# Fitting a nanobody to a T9SS type A sorting domain

The target, from a Bacteroidota T9SS type A sorting domain-containing protein: MVKLKDKDKEEKARIDLEAVPNPTEYFTNVIVSFDYSKGTATLYDLSGRTISRTEIKGEKTIPVDLTNLPTGIYVVEIKTDTETGGVKVIKK

The starting nanobody (VHH): EVQLVESGGGLVQAGESLRLSCAASGSLSGLLAMGWYRQPPGKQREGVAAIDDDGITGYAESVKGRFAISKANAKNTVYLQMNSLRPEDTAVYYCKVLLRYGGYWGQGTQVTVSS

Structure prediction before any mutation:
């Protein structure tokens, strides 16, 4: 029995980030679906102000603390040696 | 691939208004936010305003009540209406677009506010 897993993706794999829980009252985990060796995770508010920036070194689950932030919309930007992407996080 | 082109900058007197435009070409699939940053002479780039994919806006404290961000239903264009301009608003203004996949910057447009 031969199992062929040659599932060709028609396009280059895209970064896909999720934040769980989202919305959150306290923190969220940003889930990184791809391999990387180094990068940064940056939390921004909607004015573009940097709230926090953390070096990341291959972690697939990146905790982001929003505990002391006002209710609102935030964005986590993940920049790595291979990909850049983002995810919107809603603070309740 | 996304390209961003800013326009609408120029030289104005304090108290006057300008409207900046940022036209995006290419696919905006996965759009999270569009926004404006500025870099004053000799200073670091700073956030000014952003609008998310649901139309929720945010502003830097220094521009609240004077600037308004919007995006057009004609699509892929974000605007910054800048009223009651002050000399400290002098900067190169940059458009930024953040997608789930990718982040893109425009080339910048100069705004100069004379007293």

The site on the target is mostly strand: Leu17, Glu18, Tyr44, Ile73, Val75, Glu77 and the stretch from Thr84 to Lys88. Loops contribute Asp16 and Leu46 through Gly48, while Glu11, Lys12 and Arg14 are helical. Numbering is sequential along each chain and follows no antibody scheme.

All structures and binding effects here are computational predictions, not experimental measurements. Each mutant adds one nanobody mutation to the current lead, the best design so far, and is compared with it.

## CDR2 and CDR3 at the target's strands and loops

Q: Does the lysine 96 to arginine mutant bind less well than the current lead, the starting design?

A: Yes, it is predicted to bind far less well. Lys96 in CDR3 forms a salt bridge with target Glu77, whereas the mutant has no reliable modelled placement. Arginine keeps the positive charge, so its longer reach or broader tip may be the problem.

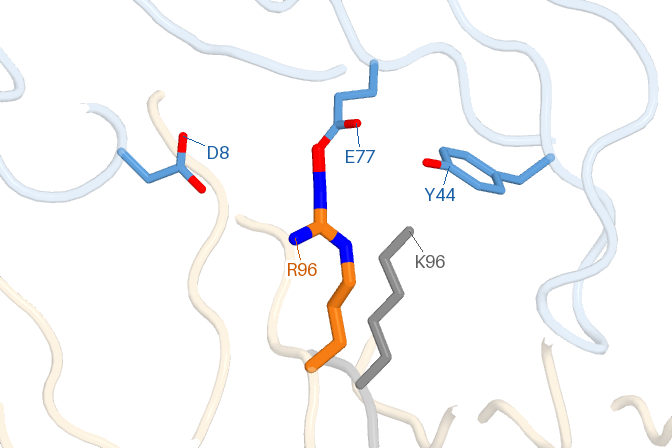
Lysine 96 to arginine near target Tyr44 and Glu77, with the old side chain gray, the new one orange and target residues blue. These views use one predicted model apiece and draw its polar contacts as dashes; a bond that most other predictions lack is treated as absent in the text.

Q: Is the aspartate 52 to asparagine version a better binder than the current lead?

A: No, it is a much poorer binder in the prediction. Asp52 in CDR2 makes a salt bridge with target Lys88, and with asparagine no convincing complex emerges. The two side chains are similar in shape, which suggests that the negative charge matters.

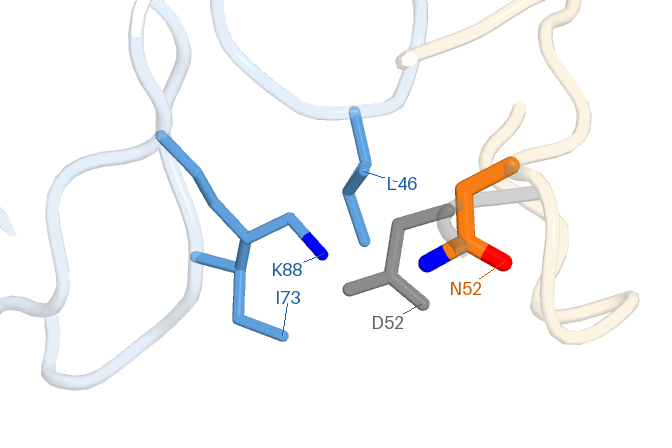
Aspartate 52 to asparagine, with target Leu46, Ile73 and Lys88.

Q: Can the alanine 50 to proline mutant out-bind the current lead?

A: No, its predicted binding falls far short. Ala50 in CDR2 rests against target Leu46, and their backbones share a hydrogen bond. The mutant's position on the target is uncertain. Proline lacks an amide hydrogen and restricts the backbone, either of which could spoil this close approach.

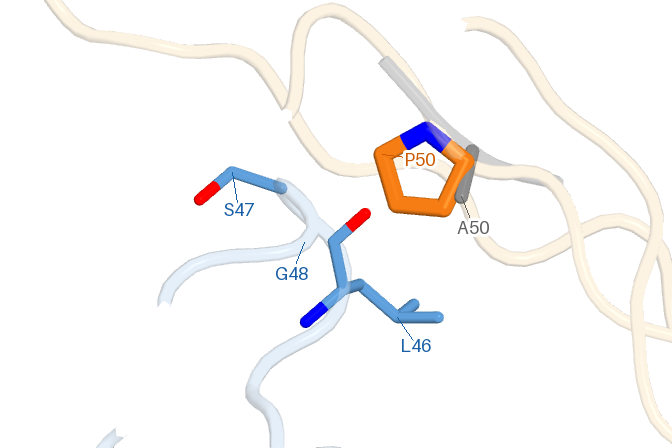
Alanine 50 to proline, overlaid on the earlier design's pose, with target Leu46, Ser47 and Gly48.

Q: Does changing arginine 100 to isoleucine weaken binding relative to the current lead?

A: Yes, computed binding is far weaker. Arg100 in CDR3 hydrogen bonds to the backbone of target Leu17 and pairs its own backbone with target Gly86. The mutant finds no dependable binding arrangement. Short, nonpolar and branched near the backbone, isoleucine may be ill suited to this polar role.

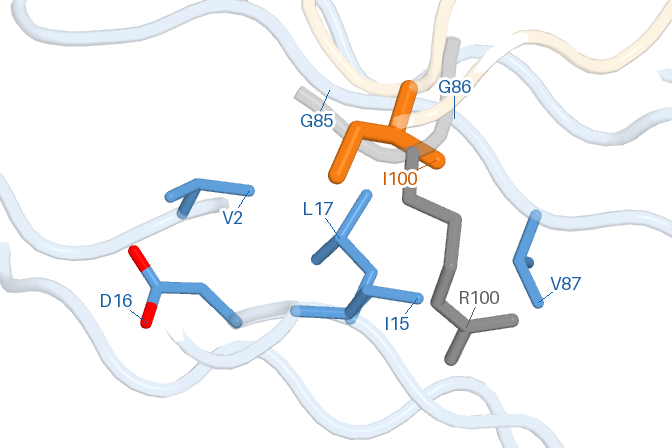
Arginine 100 to isoleucine, with target Asp16, Leu17 and Gly86.

Q: Is the aspartate 54 to tyrosine mutant a better binder than the current lead?

A: No, it is predicted to be a poorer one. Asp54 in CDR2 also forms a salt bridge with target Lys88, which tyrosine only grazes. A neutral ring seems a poor substitute for the charge pair.

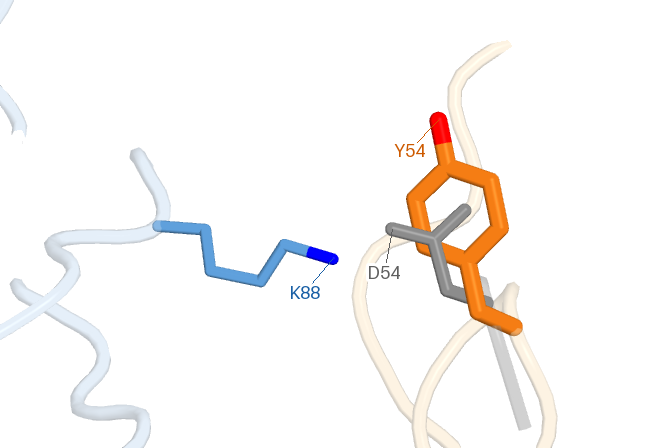
Aspartate 54 to tyrosine, with target Lys88.

## CDR1 and the strand at target Val75

Q: Can the alanine 33 to phenylalanine mutant out-bind the current lead?

A: Yes, it is predicted to bind better, and it becomes the current lead. Ala33 in CDR1 has no lasting contact with the target, while the phenylalanine ring reaches target Val75. Covering that hydrophobic side chain probably outweighs the accompanying loss of packing between nanobody Ala50 and target Leu46.

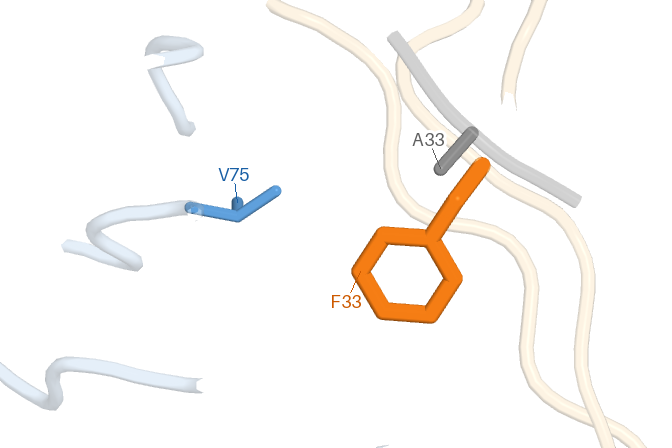
Alanine 33 to phenylalanine, with target Val75.

## Around the target strand from Thr84 to Lys88

Q: Does the tyrosine 101 to serine mutant bind less well than the current lead, which now carries Phe33?

A: Yes, modelled binding is weaker. In the current lead, Tyr101 in CDR3 lies against target Ile15. Serine only brushes target Ile15, Thr84 and Gly85, and nanobody Leu99 loses its backbone hydrogen bond with target Gly86. The ring may both cover the surface and steady the loop.

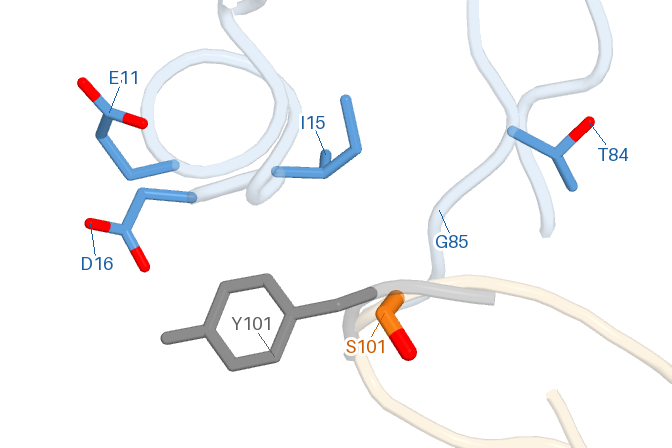
Tyrosine 101 to serine, with target Ile15, Thr84 and Gly85.

Q: Does leucine 98 to phenylalanine make a better binder than the current lead?

A: No, a far poorer one is predicted. Leu98 in CDR3 sits against target Glu77, but the mutant cannot be placed with confidence. A larger, rigid ring may not fit the space that leucine fills.

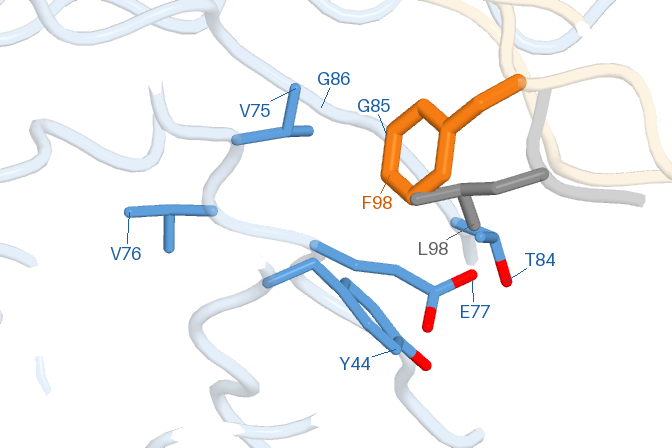
Leucine 98 to phenylalanine, with target Tyr44, Val75 and Glu77.

Q: Can the glycine 102 to threonine mutant out-bind the current lead?

A: No, it is expected to fall far short. Both residues make a backbone hydrogen bond with target Thr84. Nanobody Ala50 regains its packing with target Leu46, but nanobody Leu99 loses its backbone bond to target Gly86. Glycine's flexibility may let CDR3 take a shape that threonine strains.

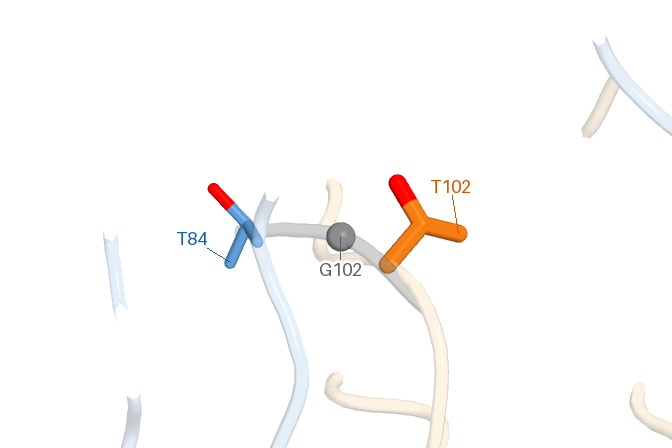
Glycine 102 to threonine, with target Thr84.

Q: Does the aspartate 53 to tyrosine mutant bind less well than the current lead?

A: Yes, far less well in the prediction. Asp53 is another CDR2 salt bridge partner of target Lys88, and tyrosine keeps no consistent target contact. The neighbouring aspartates apparently cannot make up for the missing charge.

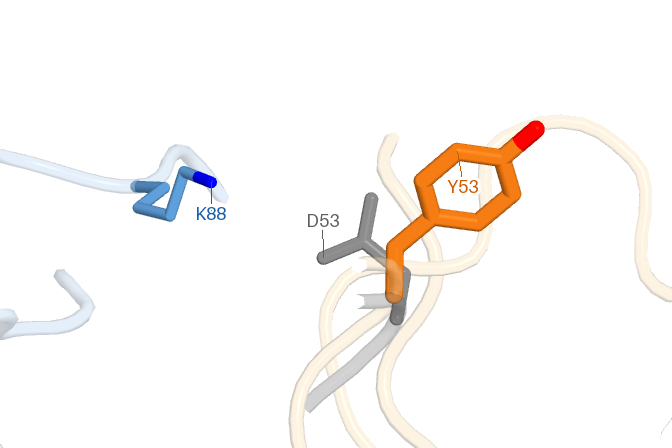
Aspartate 53 to tyrosine, with target Lys88.

## CDR1 and the target helix

Q: Is the serine 29 to phenylalanine version a better binder than the current lead?

A: Yes, it is predicted to be far better, and it takes over as the current lead. Ser29 in CDR1 makes no stable target contact, whereas phenylalanine settles against target Glu11. Nanobody Ala50 also meets target Leu46 again. Glutamate has a nonpolar stem below its charged tip, and the ring plausibly extends the interface by covering it.

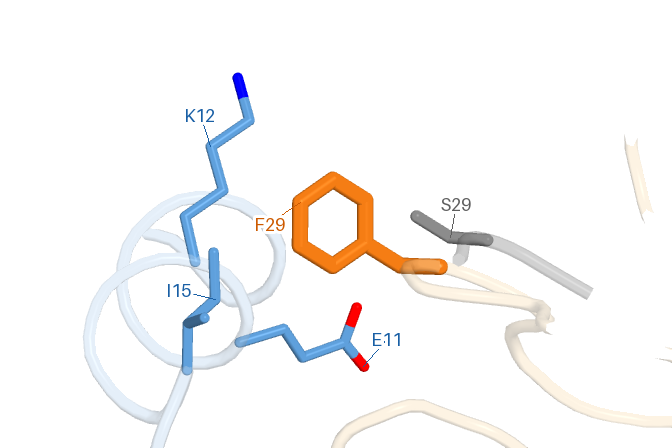
Serine 29 to phenylalanine, with target Glu11, Lys12 and Ile15.

## CDR3 at target Tyr44 and Glu77

Q: Can the lysine 96 to isoleucine mutant out-bind the current lead, now carrying Phe29 and Phe33?

A: No, its computed binding falls far short. Here Lys96 hydrogen bonds to target Tyr44 as well as pairing with target Glu77. Isoleucine's side chain can do neither, which may be why no trustworthy complex appears.

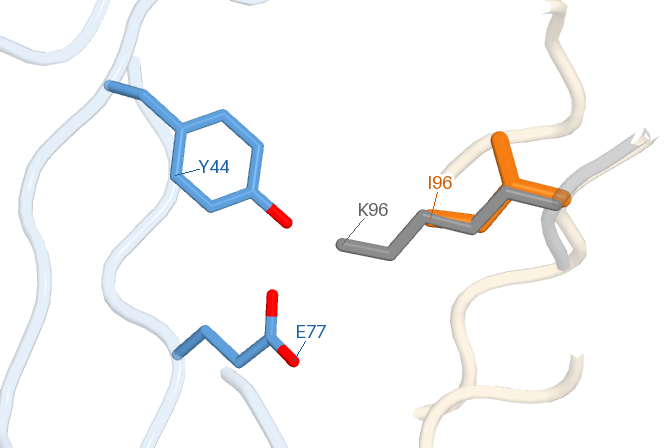
Lysine 96 to isoleucine, overlaid on the earlier design's pose, with target Tyr44 and Glu77.

Q: Does the leucine 98 to histidine mutant bind less well than the current lead?

A: Yes, predicted binding drops sharply. Leucine lies against target Glu77, while histidine leans on target Tyr44. Nanobody Phe33 trades target Tyr44 for Asp45 and Leu46, and nanobody Leu32 picks up target Val75. In CDR2, Asp52 loses its packing with target Leu46, and Asp54 its salt bridge with target Lys88. As with phenylalanine, a flat ring seems to fit badly here.

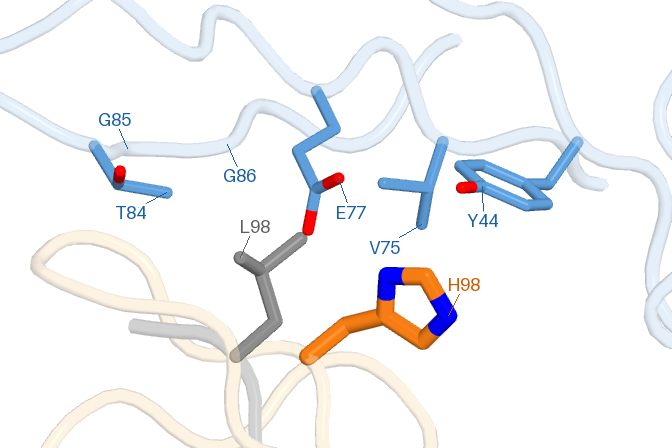
Leucine 98 to histidine, with target Tyr44, Val75 and Glu77.

## CDR1 and CDR3 across the target's strands and their border

Q: Is the leucine 32 to asparagine mutant a better binder than the current lead?

A: No, it is modelled as a far poorer binder. Leu32 in CDR1 covers target Gly86 and Val87. Asparagine still touches target Val87 and hydrogen bonds to the target backbone at Gly86 and Lys88. However, nanobody Phe33 leaves target Tyr44, and nanobody Arg100 loses its backbone bond with target Gly86. Burying a polar group costs its bonds to water, so the new hydrogen bonds may not repay the lost packing.

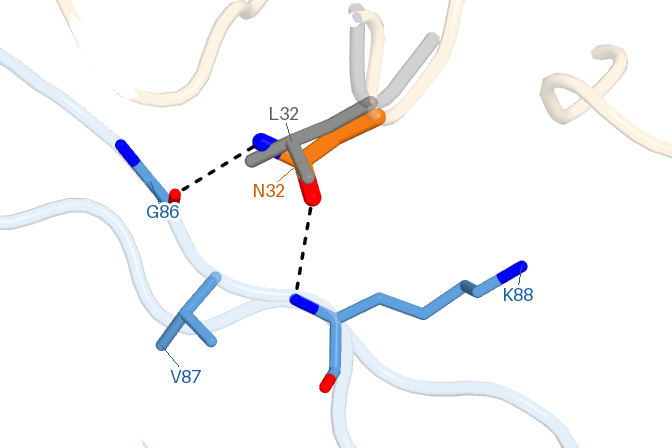
Leucine 32 to asparagine, with target Gly86, Val87 and Lys88.

Q: Can the arginine 100 to lysine mutant out-bind the current lead?

A: No, the prediction is roughly a tie, and Arg100 stays. Lysine keeps the backbone pairing with target Gly86 but lacks the hydrogen bond to target Leu17. Nanobody Ala50 gains a backbone bond with target Leu46, while nanobody Leu99 loses one with target Gly86. Set beside isoleucine, this suggests that a long, flexible, positive side chain matters more than arginine's particular tip.

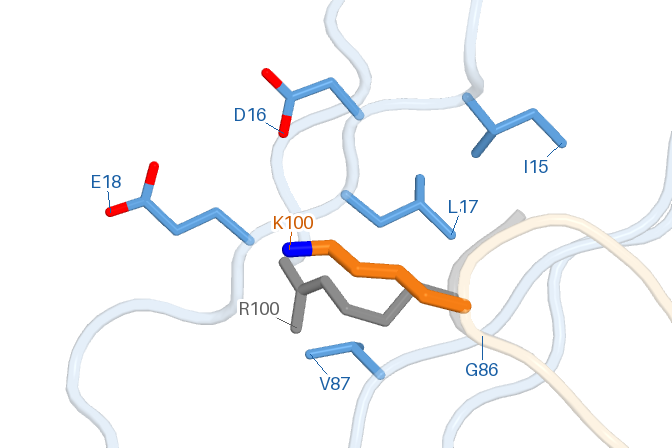
Arginine 100 to lysine, with target Leu17, Glu18 and Gly86.

Q: Does the lysine 96 to glycine mutant bind less well than the current lead?

A: Yes, it is expected to bind far less well. Glycine removes the side chain that bonds to target Tyr44 and Glu77, and the modelled placement becomes unreliable. Together with arginine and isoleucine, this points to a need for both lysine's charge and its shape.

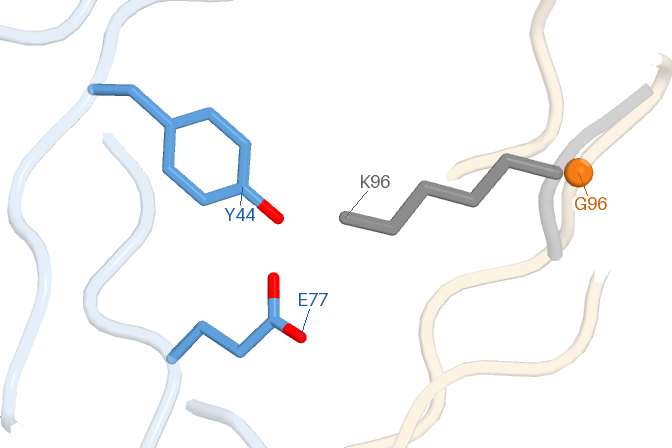
Lysine 96 to glycine, overlaid on the earlier design's pose, with target Tyr44 and Glu77.

Q: Is the tyrosine 101 to phenylalanine version a better binder than the current lead?

A: No, they are predicted to be about on par, and Tyr101 stays. In the current lead, tyrosine rests on target Arg14 and Asp16 and hydrogen bonds to the latter. Phenylalanine contacts target Ile15 instead. Given the setback with serine, the ring appears more important than the hydroxyl.

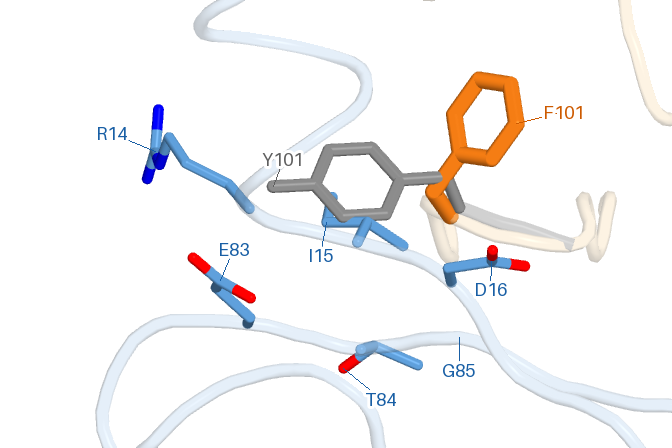
Tyrosine 101 to phenylalanine, with target Arg14, Ile15 and Asp16.

## The whole interface

The best design carries alanine 33 to phenylalanine and serine 29 to phenylalanine. It is predicted to bind far better than the starting nanobody, with a confidently modelled interface.

Its sequence: EVQLVESGGGLVQAGESLRLSCAASGSLFGLLFMGWYRQPPGKQREGVAAIDDDGITGYAESVKGRFAISKANAKNTVYLQMNSLRPEDTAVYYCKVLLRYGGYWGQGTQVTVSS

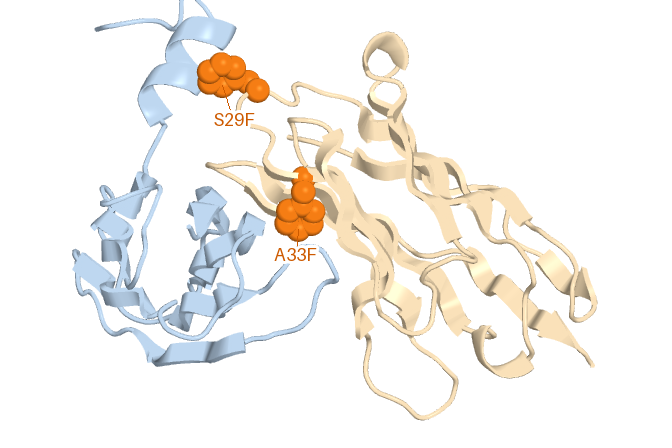
The final complex, with the target pale blue, the nanobody pale orange and the changed side chains, Phe29 and Phe33, as orange spheres.

The predictions favor hydrophobic coverage from CDR1: Phe29 on target Glu11, Phe33 on target Tyr44 and Val75, and Leu32 on target Gly86 and Val87. Both gains come from placing a ring where a small residue has no lasting contact.

They also favor keeping the charge pairs, with nanobody Asp52, Asp53 and Asp54 around target Lys88, and nanobody Lys96 at target Glu77. Elsewhere in CDR3, they prefer leucine at 98, arginine or lysine at 100, an aromatic ring at 101 and glycine at 102, with the loop's backbone bonded to target Thr84 and Gly86.

The nanobody changes they disfavor are neutralizing those aspartates, replacing Lys96 even with arginine, and introducing asparagine at 32, proline at 50, a ring at 98, serine at 101 or a side chain branched near the backbone at 100 or 102.